Student: The target is human ubiquitin carboxyl-terminal hydrolase 19 (USP19): LAFVKNDSYEKGPDSVVVHVYVKEICRDTSRVLFREQDFTLIFQTRDGNFLRLHPGCGPHTTFRWQVKLRNLIEPEQCTFCFTASRIDICLRKRQSQRWGGLE

The starting antibody Fv is: VH: QVQLVQSGAEVKKPGSSVKVSCKASGYTFESYAISWVRQAPGQGLEWMGGIIPIFGTANYAQKFQGRVTITADKSTSTAYMELSSLRSEDTAVYYCARTYEFGDSEYYFDYWGQGTTVTVSS VL: QSVLTQPPSASGTPGQRVTISCSGSSSNIGSNYVNWYQQLPGTAPKLLIYDNNYRPSGVPDRFSGSKSGTSASLAISGLQSEDEADYYCAAWDDSLSGYVFGGGIKLTVL

Predicted structure:
């Protein structure tokens, strides 16, 4: 279970955006799994600063971060993107309502 | 299983418009961007712009701003590129491509359509 | 006048290692990931390398990418006749707010 720096915000009535600040994600071995009220980020990284904070871990270590959501999402309409500096996750809300928070 | 299927070849006169379609299947259409890339005969690749269907937001390469309109129809999983005021220099193969991009403008095109030949001749 | 500069051609013999270069600036390669596309004659481009050095499933490990400063390289080891194609580097450009391609390089296998 990884401890990751993150933030989130609501983007219009239908979406929540989550940013996860881990660099140099190994795209071939990393993914986000969506369910109706959670998501799980599974990743490997070469980010030396991140790895230094996790003793005994290296580029081959598989990290997990799961978030239990305040409200329901549509799993098949959610997306994610691995960028140079962070991981972006877009959650499609099942109901167009204000959440007021991620969890 | 991701597939992008484009509309057929077009022959157009200068000054007219062309609208090329790109029907997507095998993934959640509205959650990935579709970009349009063209290639003139014997030339390289040129990005024209793209759209993220869930947000309805299109962005355009500076060269095509004002002449290109990129749209998406969620109900049919189809993206469209319309290029107006056609010139002979617009003769090219036009590709749609799925862009794996979200957030900070990072793009790569992991799946491509078969291409649509547009010929502009007098 | 491509924003990214590639030599127009390169060549090699079967089994050889060849390196294909791509030169950009701080607003594109210097700040953003580099991707590589292979285009076989008469076909659509195919993603070959993404995010500087990652290979999509199905791309042989004899293809490798690297980036240093504002330049990028694609290396092909164990060159084969089917590698004869056009190769394009590409990246997002922050100043242009757009995606830019190199001019393409025709690789000939002799």
């Amino acid at each position: 279970l990884a401890f990751v720096k993150n933030d989130s915000y609501e983007k219009g009535p239908d979406s929540v955006v989550v940013h996860v600040y881990v660099k140099e994600i190994c795209r071939d071995t990393s993914r986000v799994l969506f369910r109706e009220q959670d998501f799980t980020l599974i990743f490997q990284t070469r980010d030396g600063n991140f790895l230094r904070l996790h003793p005994g871990c290296g580029p081959h270590t598989t990290f997990r971060w799961q978030v239990k959501l305040r409200n329901l999402i549509e799993p098949e309409q959610c997306t994610f993107c691995f960028t140079a500096s962070r991981i972006d996750i877009c959650l499609r809300k099942r109901q167009s309502q204000r959440w007021g928070g991620l969890e | 299983q991701v597939q992008l299927v484009q509309s057929g070849a077009e022959v157009k006169k200068p000054g007219s418009s062309v609208k090329v379609s790109c029907k997507a299947s095998g993934y959640t259409f509205e959650s990935y961007a579709i970009s349009w890339v063209r290639q003139a005969p014997g030339q390289g690749l040129e990005w024209m712009g793209g759209i993220i269907p869930i947000f309805g937001t299109a962005n355009y390469a500076q060269k095509f701003q004002g002449r290109v309109t990129i749209t998406a129809d969620k109900s049919t999983s189809t993206a469209y590129m319309e290029l107006s005021s056609l010139r002979s220099e617009d003769t090219a193969v036009y590709y749609c491509a799925r862009t794996y991009e979200f957030g900070d403008s990072e793009y790569y095109f992991d799946y491509w359509g078969q291409g649509t030949t547009v010929t502009v001749s007098s | 006048q491509s924003v990214l500069t590639q030599p127009p051609s390169a060549s090699g013999t079967p089994g050889q290692r060849v390196t294909i270069s791509c030169s950009g600036s701080s607003s594109n390669i210097g700040s953003n990931y580099v991707n590589w596309y292979q285009q076989l004659p008469g076909t659509a481009p195919k993603l070959l390398i993404y995010d500087n050095n990652y290979r999509p499933s199905g791309v042989p490990d004899r293809f490798s990418g690297s980036k240093s400063g504002t330049s990028a390289s694609l290396a092909i080891s164990g060159l084969q006749s089917e590698d004869e194609a056009d190769y394009y580097c590409a990246a997002w450009d922050d100043s242009l707010s757009g995606y830019v391609f190199g001019g393409g390089i025709k690789l000939t296998v002799l």

Which site are we looking at?

Tutor: A patch of strands and loops mixing hydrophobic L33, I42 and F80 with charged R31, R35, R64 and E74, plus helical E76. Numbering is sequential along each chain; binder residues carry VH or VL, and unlabelled residues are the target's. All structures and outcomes here are computed, not measured.

Student: Are VH T28→Y, VH S31→N and VL S57→R expected to increase affinity?

Tutor: No; no change is expected. Neither the start nor this variant can be placed reliably on USP19, so there are no contacts to compare. The start remains the running best.

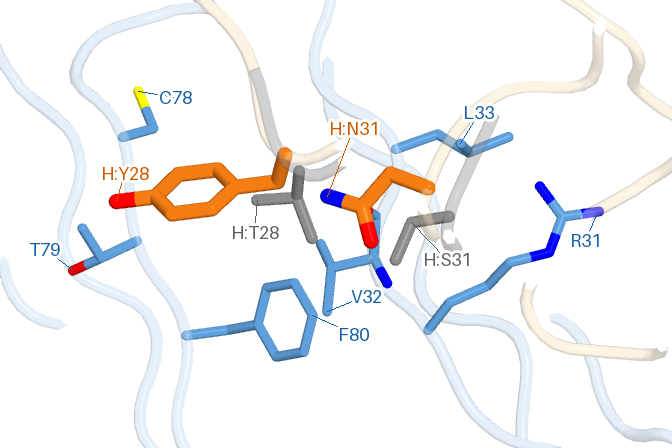
VH S31→N and T28→Y near target R31, T79 and F80, with old side chains gray, new ones orange and target residues blue. Dashes in these pictures mark polar contacts in a single prediction; the discussion ignores those that don't recur across predictions.

Student: What do VH E30→L, VH Y32→L, VH E106→Y and VL Y54→A do to complex formation?

Tutor: They are predicted to leave it equally poor. Trading two acids for hydrophobic or aromatic side chains and shrinking two tyrosines still yields no settled pose. None is kept.

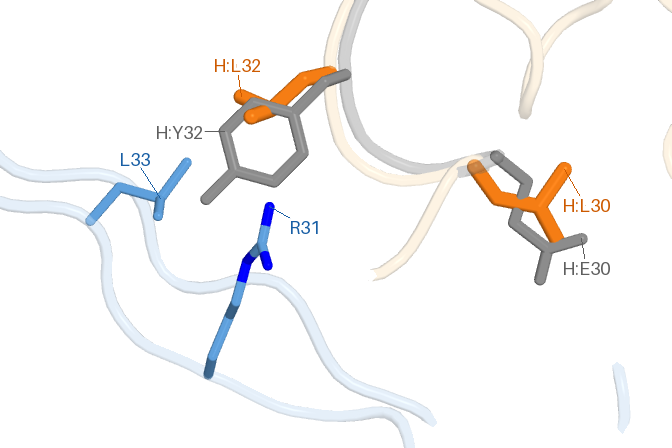
VH Y32→L and E30→L with target R31 and L33.

Student: Is the interaction likely to be reinforced by VH T28→H and VL Y50→Q?

Tutor: No, likely left as is. With these substitutions in CDR-H1 and the VL framework, placement remains uncertain, and the start stands.

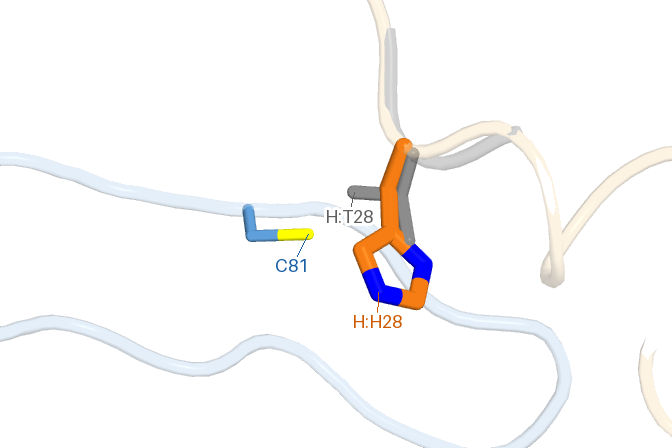
VH T28→H with target C81.

Student: How does the variant with VH T28→Y, VH S31→Q, VL Y54→E and VL S57→R stack up against the running best?

Tutor: Far ahead on predicted binding, and all four carry forward. A defined pose emerges. In CDR-H1, VH Y28 lies against T79 and F80, while VH Q31 touches R31 and F80, hydrogen-bonds to the V32 backbone and uses its own backbone to bond with R31. In CDR-L2, VL R57 forms a salt bridge with E74 and rests against E36 and the like-charged R94. VL E54 makes no lasting contact.

VH Y28 and VL R57 were insufficient in the first variant, suggesting that VH Q31, VL E54 or both are needed.

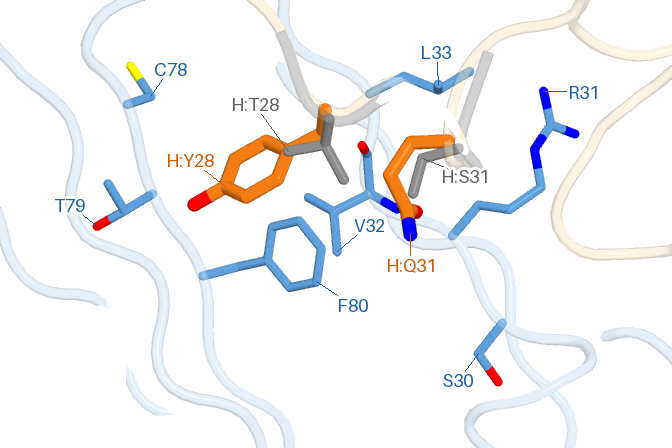
VH S31→Q and T28→Y with target R31, V32, T79 and F80.

Student: How do VH Q31→N and VH F102→W affect affinity?

Tutor: Predicted affinity decreases, so both are dropped. VH N31, one methylene shorter, loses the V32 bond and the packing against R31. In CDR-H3, VH W102 keeps phenylalanine's contacts with T40, I42 and R64 but loses Q66. VH Y28 also leaves F80. Either substitution could be responsible.

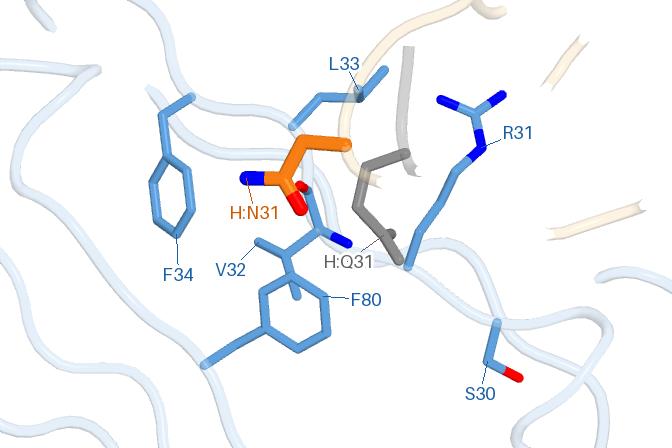
VH Q31→N with target R31, V32 and F80.

Student: Do VH Q31→N, VH I54→T and VH G103→D leave binding intact?

Tutor: Yes, predicted binding is essentially untouched, and the running best stays. VH N31 retains only F80, which VH Y28 loses. In CDR-H2, VH I54 lies against D28 and R31, whereas threonine merely grazes D28 and S30. VH D103, like glycine, only brushes R64. VH E101 swaps its R31 salt bridge for a backbone hydrogen bond, and the VH F102 backbone gains one to R64, perhaps offsetting the losses.

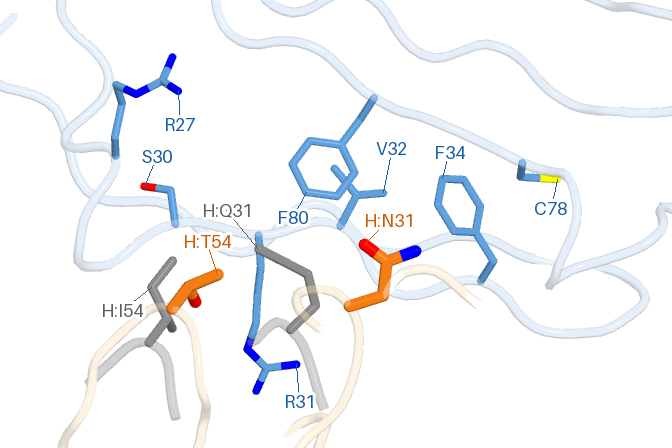
VH Q31→N and I54→T with target S30, R31 and F80.

Student: Should we expect higher affinity from VH Q31→N, VH F102→Y and VH G103→D?

Tutor: No; about the same is expected, and none is adopted. VH N31 only skims the surface glutamine engages, and VH D103 stays marginal. VH Y102 loses I42 and Q66 but gains a backbone hydrogen bond to R64. Other shifts may cancel: VH Y27 gains E76, for example, while VH Y32 loses L33.

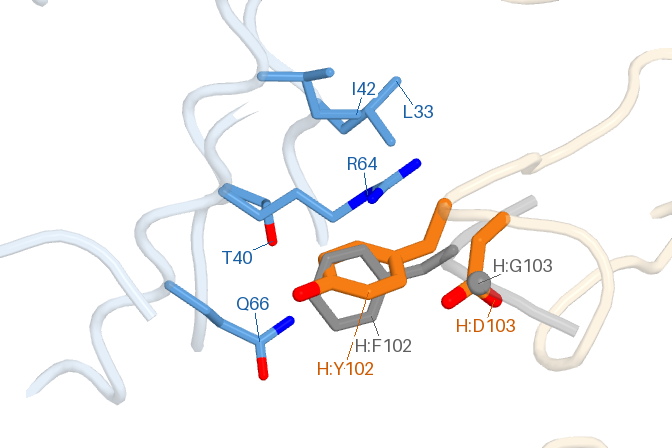
VH F102→Y and G103→D with target T40, I42, R64 and Q66.

Student: What is the outlook for complex formation with VH Q31→N and VH F55→W?

Tutor: It is predicted to be disfavoured, so the running best holds. VH N31 keeps glutamine's contacts this time. In CDR-H2, VH F55 touches T29 and R31; tryptophan trades R31 for I42 and hydrogen-bonds to the T29 backbone. VH I54 also loses R31. Thinner packing around that arginine may be the cost, though gains elsewhere cloud the explanation.

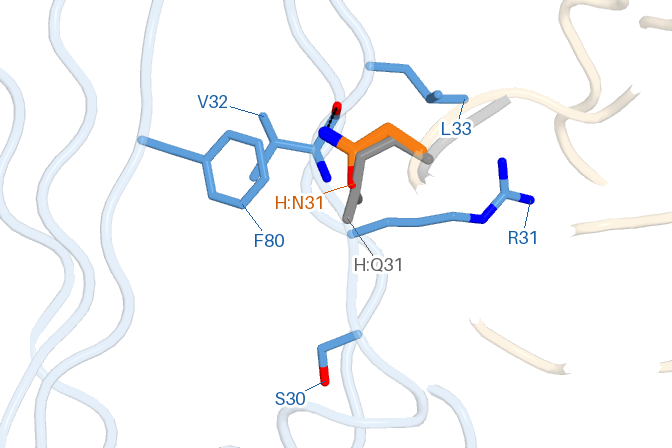
VH Q31→N with target R31, V32 and F80.

Student: Is VH I54→W likely to reinforce the interaction?

Tutor: No, it likely undermines it severely, and isoleucine stays. Its fit against D28 and R31 gives way to no dependable pose, suggesting that an indole is too bulky here.

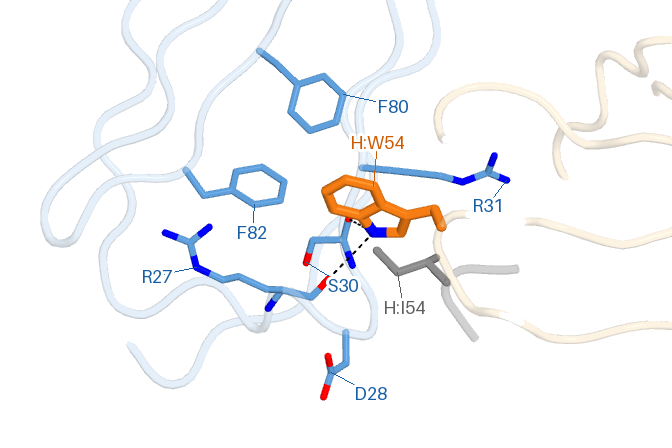
VH I54→W with target D28, S30 and R31.

Student: Where does the variant with VH G50→R and VH F55→W stand?

Tutor: Slightly ahead on predicted binding, making it the running best. VH W55 keeps both T29 and R31 and bonds to the T29 backbone, plausibly through the indole NH that phenylalanine lacks. VH R50, also in CDR-H2, has no persistent target contact, just like glycine. VH Y100 gains a hydrogen bond to Q66, while VH E101 loses its R31 salt bridge. Neither substitution can be credited alone.

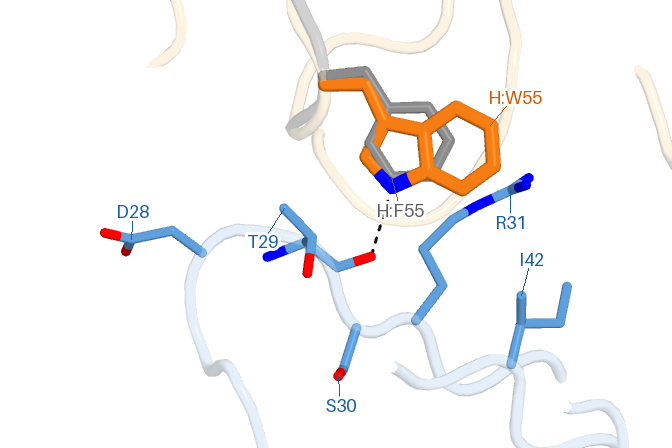
VH F55→W with target T29, R31 and I42.

Student: What is the effect on affinity of VH Q31→N with VH I54→T?

Tutor: Modelled affinity falls sharply, and neither is kept. VH N31 preserves the hydrogen bonds, but VH positions 31, 54 and 55 all stop packing against R31, and VH Y28 loses F80. An arginine's long stem offers packing surface, and covering it seems to matter here.

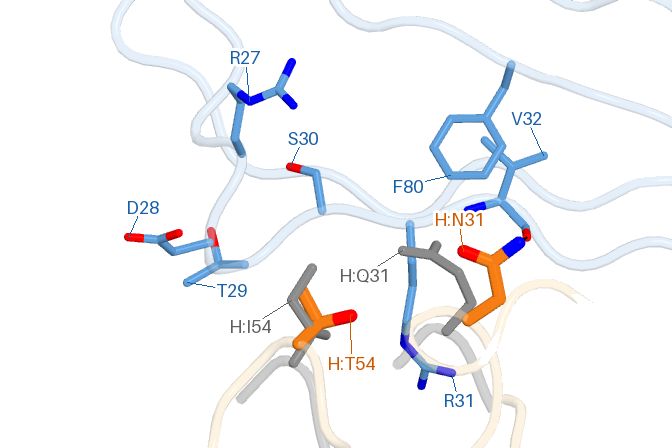
VH Q31→N and I54→T with target D28, R31 and F80.

Student: Does binding survive VH R98→N?

Tutor: No, it is predicted to be badly impaired, so arginine stays. VH R98, in CDR-H3, forms a salt bridge with E76 that short, neutral asparagine cannot make, and the pose becomes uncertain. The arginine may also support the loop's shape.

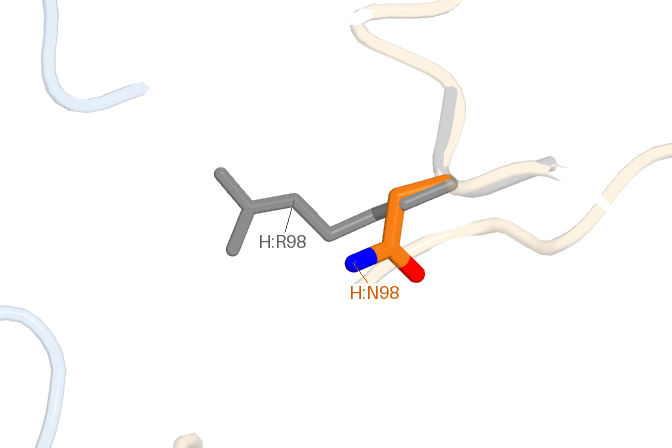
VH R98→N, with no target residue near enough to draw.

Student: Is VH G103→D alone expected to increase affinity?

Tutor: Yes, an increase is expected, and it joins the running best. Glycine brushes R64 and aspartate has no stable contact, so direct contacts don't explain it. However, VH W55 gains T62, and the backbone of VH 102 bonds to R64, as in both earlier VH D103 variants. Aspartate may steady CDR-H3, which could also explain why those variants held level.

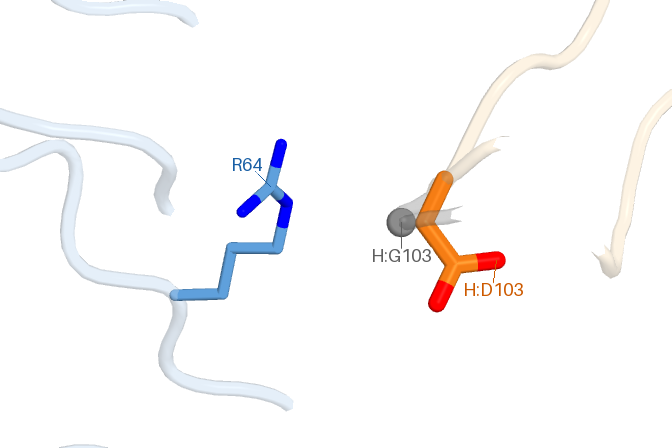
VH G103→D with target R64.

Student: How does complex formation fare with VH Q31→D and VH Y100→E?

Tutor: It is predicted to be strongly disfavoured, and both are discarded. VH Q31 engages R31, V32 and F80, and VH Y100, in CDR-H3, covers L33 and R35; with the acids, no reliable pose remains. Negative charge near arginines apparently cannot replace that packing, though either substitution could be to blame.

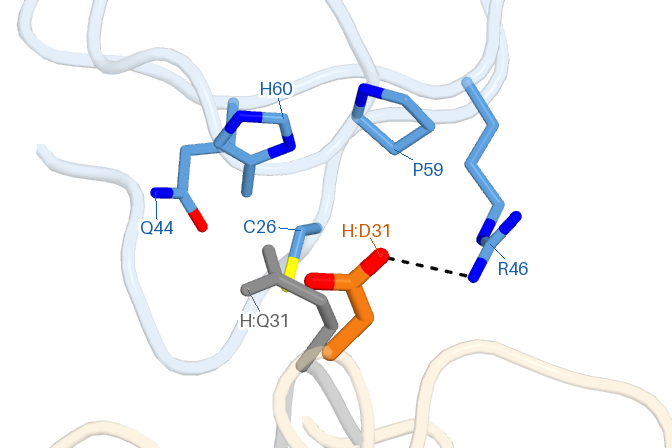
VH Q31→D with target Q44, R46 and H60.

Student: Which design is best overall?

Tutor: The one combining VH T28→Y, S31→Q, G50→R, F55→W and G103→D with VL Y54→E and S57→R: VH: QVQLVQSGAEVKKPGSSVKVSCKASGYYFEQYAISWVRQAPGQGLEWMGRIIPIWGTANYAQKFQGRVTITADKSTSTAYMELSSLRSEDTAVYYCARTYEFDDSEYYFDYWGQGTTVTVSS VL: QSVLTQPPSASGTPGQRVTISCSGSSSNIGSNYVNWYQQLPGTAPKLLIYDNNERPRGVPDRFSGSKSGTSASLAISGLQSEDEADYYCAAWDDSLSGYVFGGGIKLTVL

Its predicted binding is far better than the start's, with moderate confidence in the interface.

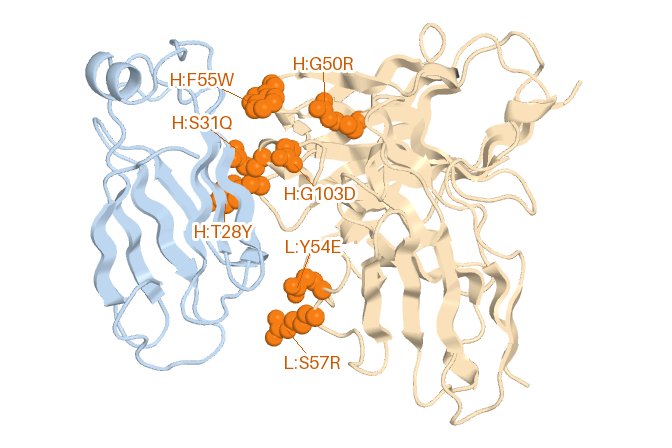
The final complex, target pale blue and binder pale orange, with side chains that differ from the start as orange spheres.

Student: What does this target want from a binder?

Tutor: The predictions favor close packing around R31, from glutamine at VH 31, isoleucines at VH 52 and 54, and an aromatic at VH 55. Other rings cover the strands: VH Y28 on F80, VH Y32 and VH Y100 on L33, and VH F102 on T40 and R64. Complementary charges pair VH R98 with E76, VL R57 with E74, and VH E106 and VL D51 with R35. Aspartate at VH 103 seems to help indirectly.

They argue against tryptophan at VH 54 and asparagine at VH 98 and, from combined substitutions only, against shortening VH Q31 or making VH Y100 acidic.